Reshaping an antibody interface against hemerythrin

We start with an antibody Fv that sits across several loops of a hemerythrin from Alphaproteobacteria. Every structure here is modelled, and every verdict on binding is a prediction drawn from the modelled interface, with nothing measured.

The target: MNEQAIAPGERVVDVRIIDPGVRHTIIQQLFSHLRDGQTLQLVVDHNPRRLKLLLEAGSGGRFSWDDLESGPDVWRVRIGRGGRA

The starting design: VH: DVQLQESGPSLVKPSQTLSLTCSVTGDSIEFRSWSWIRKFPGNRLEYMGYVSDKGKTSYNPSLKSRISITRDTSKNQYYLDLNSVTTEDTATYYCANNGGWYWGQGTLVTVSA VL: DIVLTQSPATLSVTPGNSVSLSCRASQSVSNKLHWYQQKSHESPRLLIKYAKNLLSGIPSRFSGSGSGTDFTLSINSVETEDFGMYFCQQVYSGNKTFGGGTKLEIK

In silico complex, binder last:
Amino acid sequence: MNEQAIAPGERVVDVRIIDPGVRHTIIQQLFSHLRDGQTLQLVVDHNPRRLKLLLEAGSGGRFSWDDLESGPDVWRVRIGRGGRA
Amino acid sequence: DVQLQESGPSLVKPSQTLSLTCSVTGDSIEFRSWSWIRKFPGNRLEYMGYVSDKGKTSYNPSLKSRISITRDTSKNQYYLDLNSVTTEDTATYYCANNGGWYWGQGTLVTVSA
Amino acid sequence: DIVLTQSPATLSVTPGNSVSLSCRASQSVSNKLHWYQQKSHESPRLLIKYAKNLLSGIPSRFSGSGSGTDFTLSINSVETEDFGMYFCQQVYSGNKTFGGGTKLEIK
Repeated sequence: MNEQAIAPGERVVDVRIIDPGVRHTIIQQLFSHLRDGQTLQLVVDHNPRRLKLLLEAGSGGRFSWDDLESGPDVWRVRIGRGGRA
Repeated sequence: DVQLQESGPSLVKPSQTLSLTCSVTGDSIEFRSWSWIRKFPGNRLEYMGYVSDKGKTSYNPSLKSRISITRDTSKNQYYLDLNSVTTEDTATYYCANNGGWYWGQGTLVTVSA
Repeated sequence: DIVLTQSPATLSVTPGNSVSLSCRASQSVSNKLHWYQQKSHESPRLLIKYAKNLLSGIPSRFSGSGSGTDFTLSINSVETEDFGMYFCQQVYSGNKTFGGGTKLEIK
């Protein structure tokens, strides 16, 4: 296990085991509860470009997205909220 | 809902190329990796390979000289070509996303003279 | 290639009893092993990802355990709809090989 992939206090949420039909709702709910300075990692089994666009649109510009792993089987991203707009 | 459906010939002669199409509805194929799997008589499953969301391929080494997996995102389809078939290639062929959530119904292809 | 050996090849059980199906890998695959069910005339159905994680919508009588080379699928109180083929698949390598399968049948 690579501990360097987890920031202090950060949750890692693996949604690959969750029914694809409900994943976006769960992710949006988790994102909405992030506080300024908090991040989470999402682990998914598809290219999350559409999710990135969805979260950006809903964030009002208080949004960060770091691609930590980019396929072909696993996508891992770090998503943050807050900071100065 | 994402749905996959295989199409192509049910009978192919030895030495010919087996060509199958997977038609995907309910989502765009450009965001996932897509695979082909076959089930032989006797219920053995064989993973054949995939094409990625970036168009890169990876193949089962036992097939690498004969297999090609391609995609056409404008048609939302991906394809299997298996060259130089023999009777040992008789199987039910499935398309699936590479994560295993969505599968086609399978299509039986018989290789016979 | 990573070889997955499933045992037993056939398992006869009376509904209501519990069973365990074995999958052994020729080398460690960490937790990167999935379990599928395939009933007659149906496509494979994903049950468990990453050795132990039951997918949403799969009955709670199914569970998975193991890591490394030895993996088990358990079915607590088998129901009549559970009969069929069960396959393990390793997802450690890009060539995602399947086990030979276990047939679960009525005793």

Numbering runs sequentially along each chain. The first two heavy loops meet the target around Asn47 and Pro72, while heavy Trp101 lies along the target's Arg16 to Pro20, with the light chain alongside. Salt bridges join heavy Asp27, Glu30 and Arg32 to the target's Arg50, Arg49 and Asp45 respectively, and light Lys96 to its Asp73. This design is our first running best.

1. We begin with heavy Y102D, where the tyrosine rests against the target's Pro20. From what the model says, it likely has little effect on binding, so we keep the tyrosine. Aspartate makes no lasting contact, which suggests that the ring contributes little.

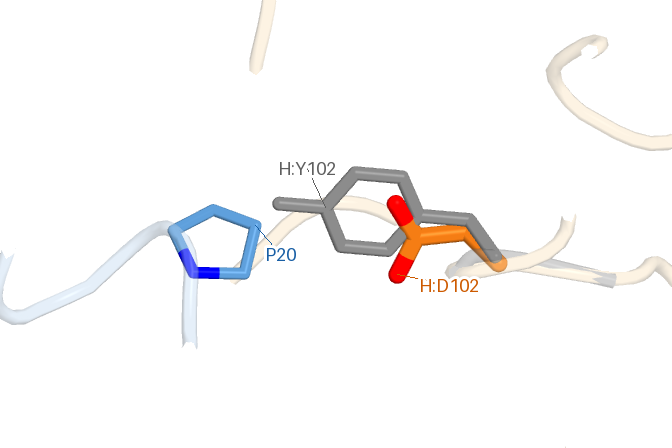
Heavy Y102D by the target's Pro20, with the old side chain gray, the new one orange and target residues blue. Dashes in these pictures mark polar contacts in a single prediction; the text counts only contacts that most of the models share.

2. Heavy N98G replaces an asparagine that hydrogen-bonds to the target's Asp73. Binding holds about steady, per the model, and the running best stands. Glycine loses the contact, and heavy Arg32 loses its salt bridge to the target's Asp45. Neither interaction seems essential.

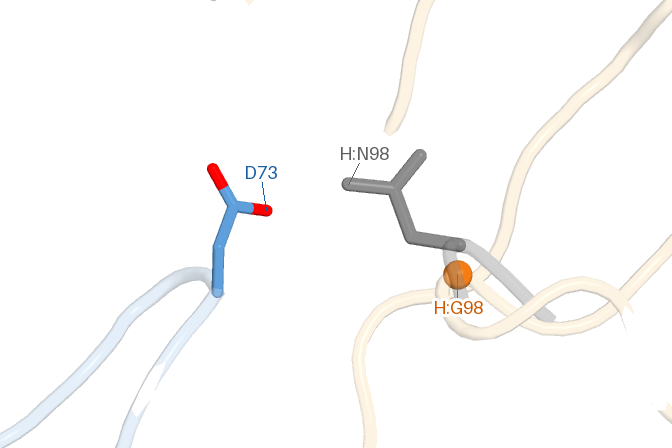
Heavy N98G by the target's Asp73.

3. Heavy Asp53 hydrogen-bonds to the target's Asn47 and leans on its Trp75. Introduce D53S and you get a steep decline in predicted binding, so the aspartate stays. The model cannot place this design reliably. Perhaps serine, shorter and uncharged, fails to supply the hydrogen bond that the carboxylate accepts.

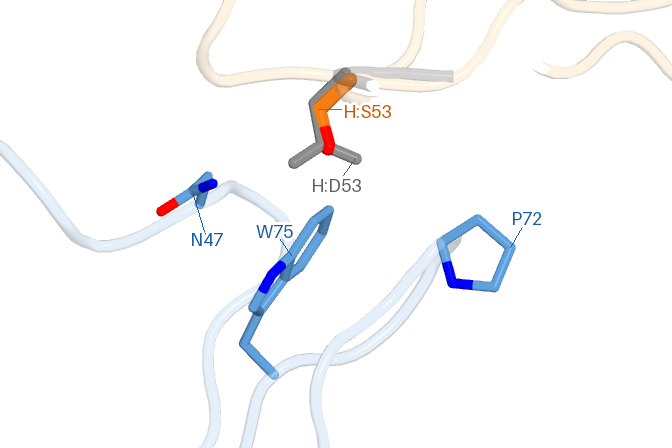
Heavy D53S near the target's Asn47, Pro72 and Trp75.

4. Next comes heavy F31Y + S33T + W101Y. Phe31 shares a backbone hydrogen bond with the target's Asn47 and lies against Asn47, Arg49 and Arg50. Ser33 bonds to the backbone of the target's Pro72, and Trp101 covers its Arg16 to Pro20, bonding to the Arg16 backbone and Asp45. The predicted outcome is a gain of affinity, and this becomes the running best. Tyr31 keeps its contacts except Arg49, Thr33 adds packing against Pro72, and Tyr101 only grazes Asp45. Heavy Asp53 also gains a hydrogen bond to the target's Trp75. Threonine's extra methyl may help, but this design cannot apportion credit.

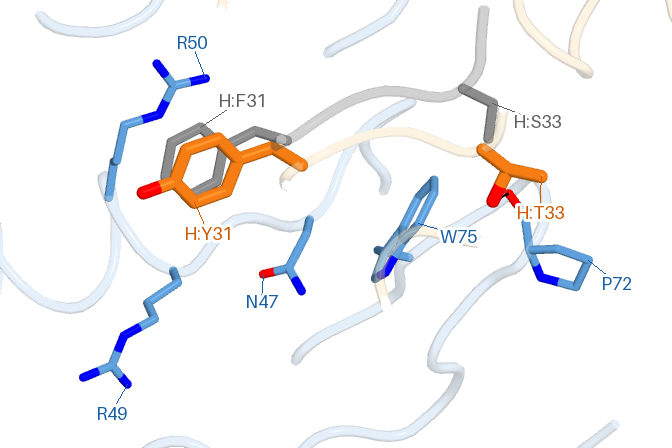
Heavy F31Y + S33T near the target's Asn47, Arg49, Arg50 and Pro72.

5. Heavy D27Y + T33L, together with light K96H, changes the residues that hold the target's Arg50, Pro72 and Asp73, respectively. In this binder, the combination sharply reduces predicted binding, and we drop it. No dependable structure emerges. Removing the salt bridges or crowding Pro72 with leucine could each be responsible.

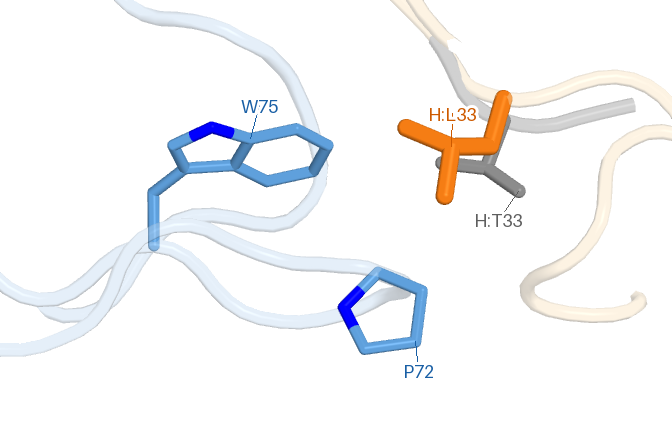
Heavy T33L near the target's Pro72 and Trp75.

6. In heavy N98I + Y101W, the outgoing asparagine bonds to the target's Asp73 and the tyrosine brushes its Asp45. The model says the pair likely enhances binding, and both substitutions enter the running best. Ile98 sits against Asp73. Trp101 again covers the target's Ile17 to Pro20 and bonds to Asp45 and the Arg16 backbone. The salt bridge to Asp45 passes from heavy Arg32 to light Lys49. The broad indole plausibly suits this stretch, though isoleucine's share is unknown.

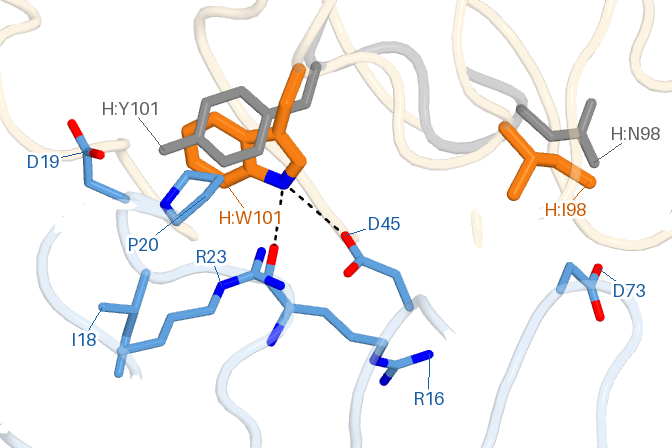
Heavy N98I + Y101W near the target's Arg16, Ile18 to Pro20, Asp45 and Asp73, with the old binder laid onto the new pose.

7. We try heavy K54T, at a lysine that hydrogen-bonds to the backbone of the target's Ser70. Modelled binding stays roughly level, and we retain the lysine. Threonine makes no persistent contact. A bond from a long, flexible side chain may be worth little when water competes for it.

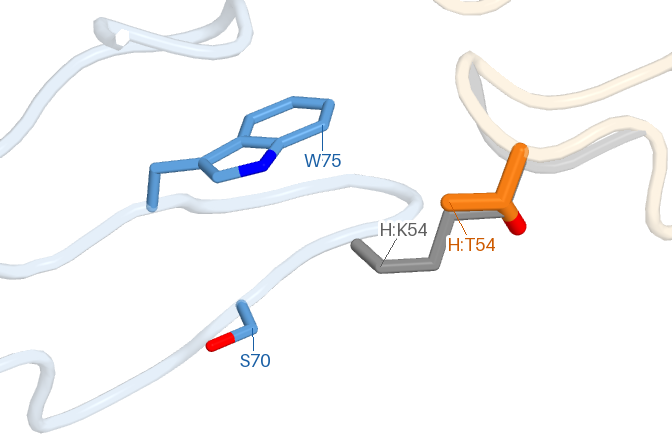
Heavy K54T near the target's Ser70 and Trp75.

8. Heavy Tyr31 lies against the target's Asn47 and Arg50, with a backbone bond to Asn47. Introduce Y31Q and predicted binding declines, leaving the running best unchanged. Glutamine preserves the backbone bond but loses the packing, and heavy Trp101 loses its bond to the target's Arg16. A flat ring probably offers a surface that a flexible amide cannot.

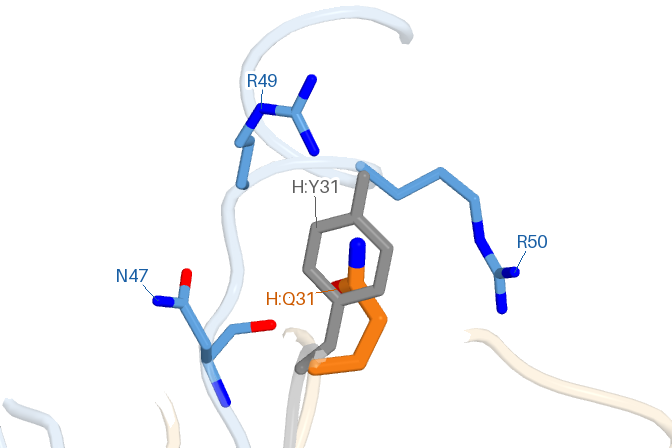
Heavy Y31Q near the target's Asn47, Arg49 and Arg50.

9. Heavy Y31W + S52N changes that same tyrosine and a serine touching the target's Pro72. The predicted outcome is a large loss of affinity, and neither is kept. The model finds no trustworthy arrangement. Both replacements are larger, so crowding is plausible, but we cannot say at which position.

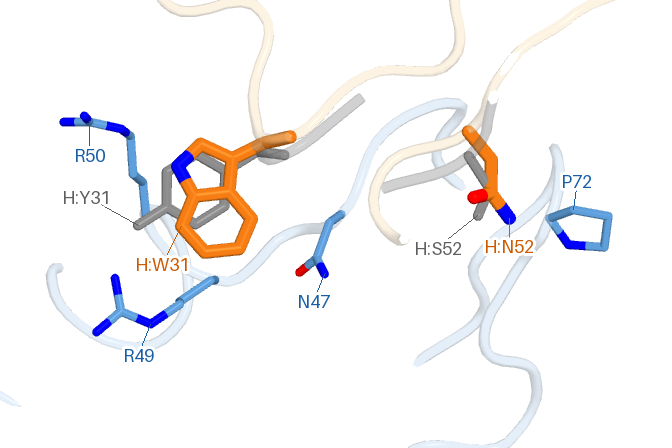
Heavy Y31W + S52N near the target's Asn47, Arg49, Arg50 and Pro72.

10. Heavy T33S removes a methyl from the residue bonded to the backbone of the target's Pro72. In this binder, it greatly reduces predicted binding, so threonine stays. Serine keeps the bond, while light Lys96 loses its packing against the target's Asp73. These contacts hardly explain so large an effect. The branched side chain may steady the local fit, which would also help account for design 4.

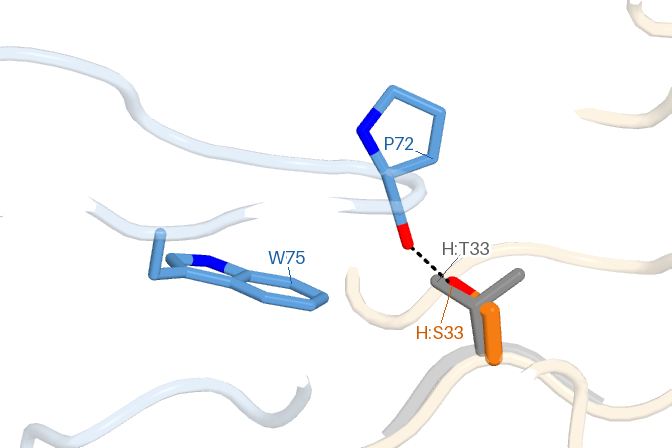
Heavy T33S near the target's Pro72 and Trp75.

11. Now we pair heavy Y102E with light Y50E. The heavy tyrosine touches the target's Pro20, while the light one bonds to its Arg16 and rests on Arg16 and Ile17. Going by the model, binding likely changes little, and we carry neither forward. Heavy Glu102 just skims Pro20. Light Glu50 forms a salt bridge with Arg16 but also approaches the target's Asp14, so attraction and repulsion may cancel.

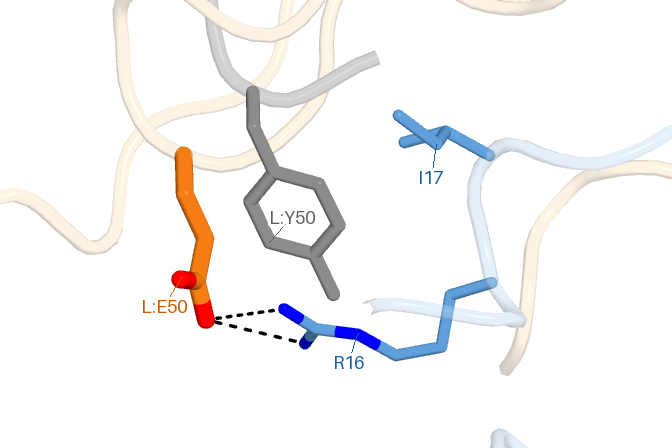
Light Y50E near the target's Arg16 and Ile17.

12. We try heavy I98H, where isoleucine sits against the target's Asp73. Binding drops, per the model, and isoleucine remains. Histidine keeps the contact and adds a hydrogen bond, but heavy Trp101 and light Lys49 lose their bonds to the target's Arg16 backbone. The ring may disturb its neighbours. As in design 2, bonding to Asp73 from here seems to buy little.

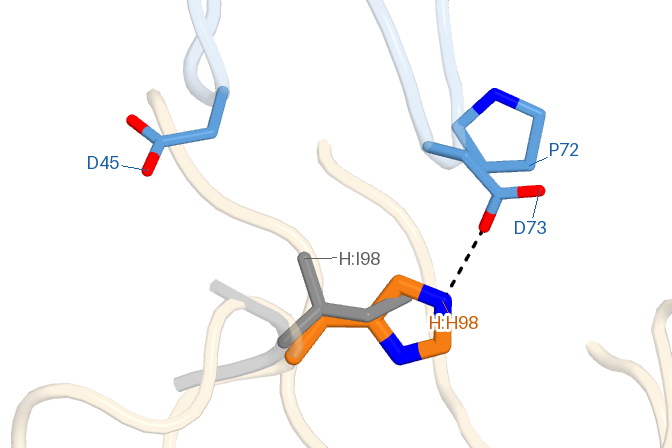
Heavy I98H near the target's Asp45, Pro72 and Asp73.

13. Heavy Y31F takes the hydroxyl off the ring beside the target's Asn47 and Arg50. Introduce it and you get no clear shift in predicted binding, so we stay with tyrosine. Phenylalanine holds the same contacts and also reaches the target's Arg49. The ring appears to be what counts, making F31Y an unlikely source of the gain in design 4.

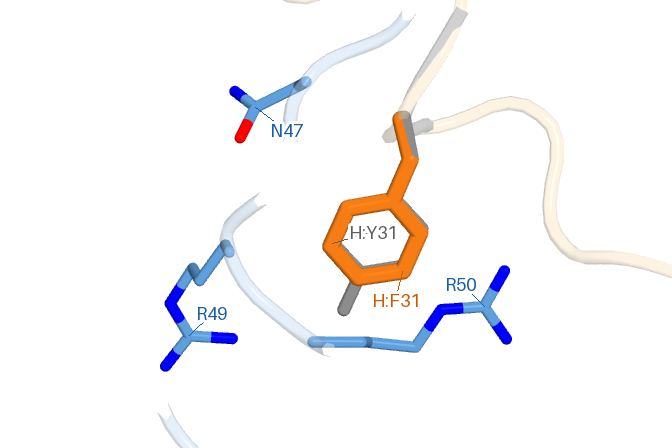
Heavy Y31F near the target's Asn47, Arg49 and Arg50.

14. In heavy S28T + Y50W, the serine has no regular partner on the target, and the tyrosine lies against its Pro72. The prediction is essentially no change in affinity, and the running best stands. Thr28 stays clear of the target, while Trp50 takes over the proline contact. Either aromatic ring seems adequate there.

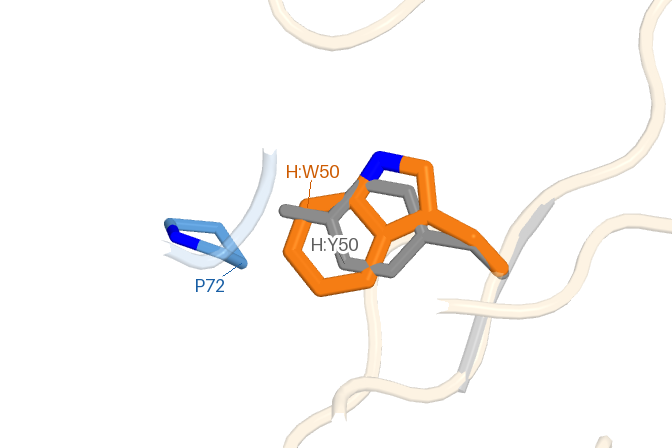
Heavy Y50W by the target's Pro72.

15. Heavy G99S adds a side chain where glycine only grazes the target's Asp45. In this binder, it boosts predicted binding and gives us a new running best. Serine nestles against Asp45 and hydrogen-bonds to it, while light Lys49 loses its salt bridge to that residue. A short hydroxyl held close to the carboxylate may be a better partner than a mobile lysine.

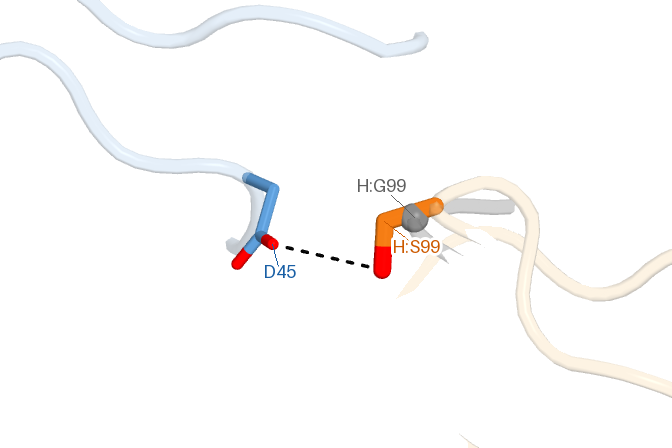
Heavy G99S by the target's Asp45.

16. Heavy R32D comes with light L55E + K96R. The old residues touch the target's His46, Ile17 and Asp73, respectively, the last through both packing and a salt bridge. The model says this likely diminishes binding severely, and we discard it. Heavy Asp32 makes only glancing contact, light Glu55 leaves Ile17, and light Arg96 keeps just the salt bridge. Heavy Ser99 loses its bond to the target's Asp45, and heavy Trp101 loses Arg16 and Ile17. Putting charge beside the nonpolar Ile17 is one plausible cause.

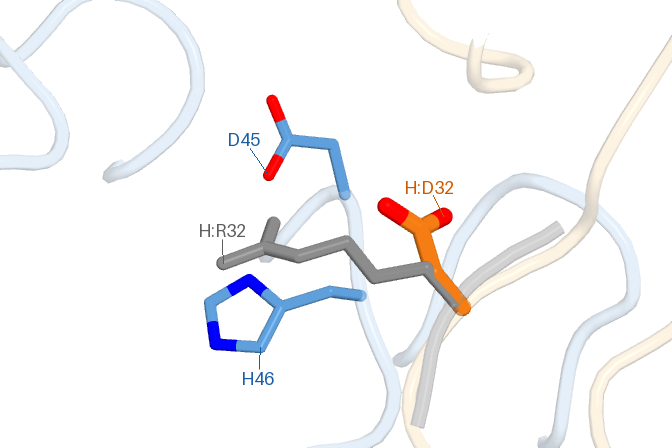
Heavy R32D near the target's Asp45 and His46.

17. We try heavy T33N with light N53I. The threonine bonds to and presses against the target's Pro72, and the asparagine touches its Ile17. Modelled binding falls steeply, and both are set aside. Light Ile53 still meets Ile17. Heavy Asn33 keeps the backbone bond without the packing, and heavy Tyr31, Tyr50 and Ile98 lose packing too. Given design 10, the missing threonine is the likelier cause, though it is not isolated here.

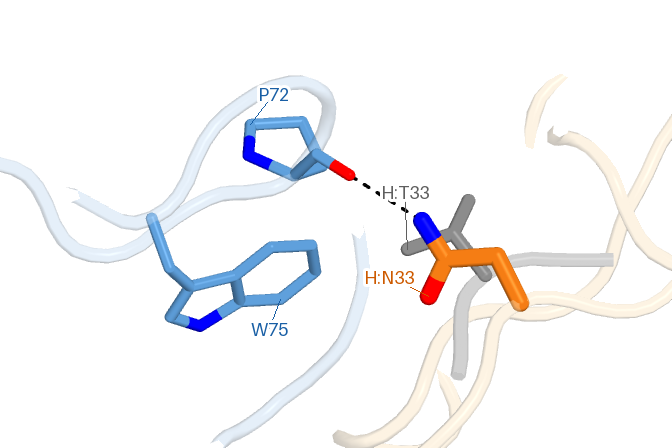
Heavy T33N near the target's Pro72 and Trp75.

18. Heavy R32D is paired with light K32Y, replacing residues that touch the target's His46 and Met1, respectively. Introduce both and predicted binding hardly shifts, so the running best stands. Heavy Asp32 skims the target's Asp45 and His46, and light Tyr32 makes no stable contact. Heavy Ser99 and Trp101 again lose their bonds to Asp45 and Arg16, respectively. Unless the tyrosine compensates, R32D alone is unlikely to explain design 16, which points toward its light substitutions.

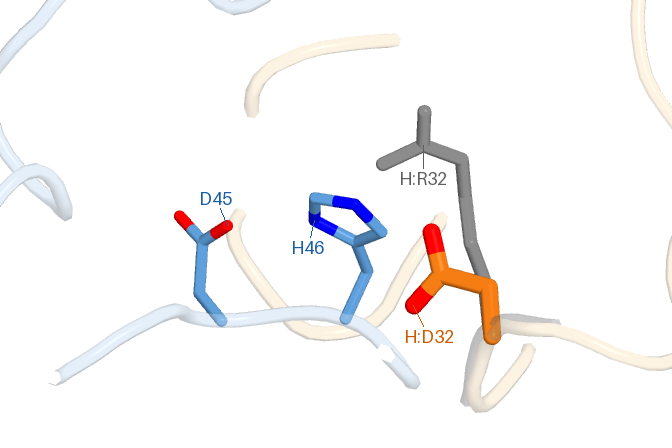
Heavy R32D near the target's Asp45 and His46.

The best overall is design 15, carrying heavy F31Y + S33T + N98I + G99S and the original light chain. Its interface is confidently modelled, and it is predicted to bind far better than the start.

Its sequence: VH: DVQLQESGPSLVKPSQTLSLTCSVTGDSIEYRTWSWIRKFPGNRLEYMGYVSDKGKTSYNPSLKSRISITRDTSKNQYYLDLNSVTTEDTATYYCANISGWYWGQGTLVTVSA VL: DIVLTQSPATLSVTPGNSVSLSCRASQSVSNKLHWYQQKSHESPRLLIKYAKNLLSGIPSRFSGSGSGTDFTLSINSVETEDFGMYFCQQVYSGNKTFGGGTKLEIK

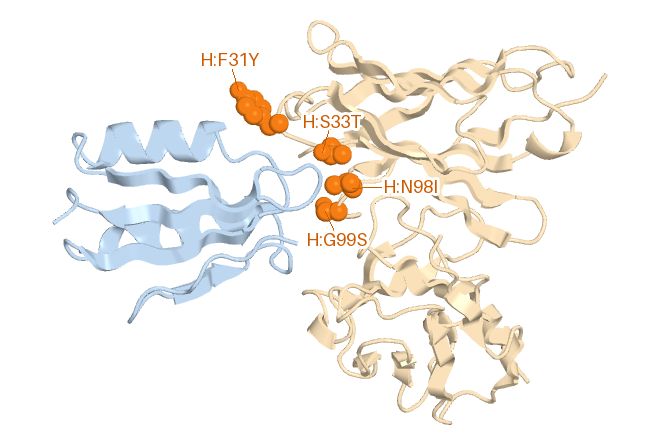
The whole final complex, with the target pale blue, the binder pale orange and the side chains that differ from the start as orange spheres.

So what does this target want? The predictions favor threonine at heavy 33 against the target's Pro72, aspartate at heavy 53 for its Asn47, and a small hydroxyl at heavy 99 for its Asp45. They favor tyrosine or phenylalanine at heavy 31, beside the target's Asn47 and Arg50. Tryptophan at heavy 101 along the target's Arg16 to Pro20 and isoleucine at heavy 98 against its Asp73 are favored as a pair. Heavy 54 and 102 look tolerant.

The predictions argue against serine at heavy 33 or 53, glutamine at heavy 31 and histidine at heavy 98. On the weaker evidence of combined substitutions, they also favor keeping heavy Asp27 and light Lys96 for their salt bridges, and light Leu55 against the target's Ile17. Across these models, a close fit often seems to matter more than an extra hydrogen bond.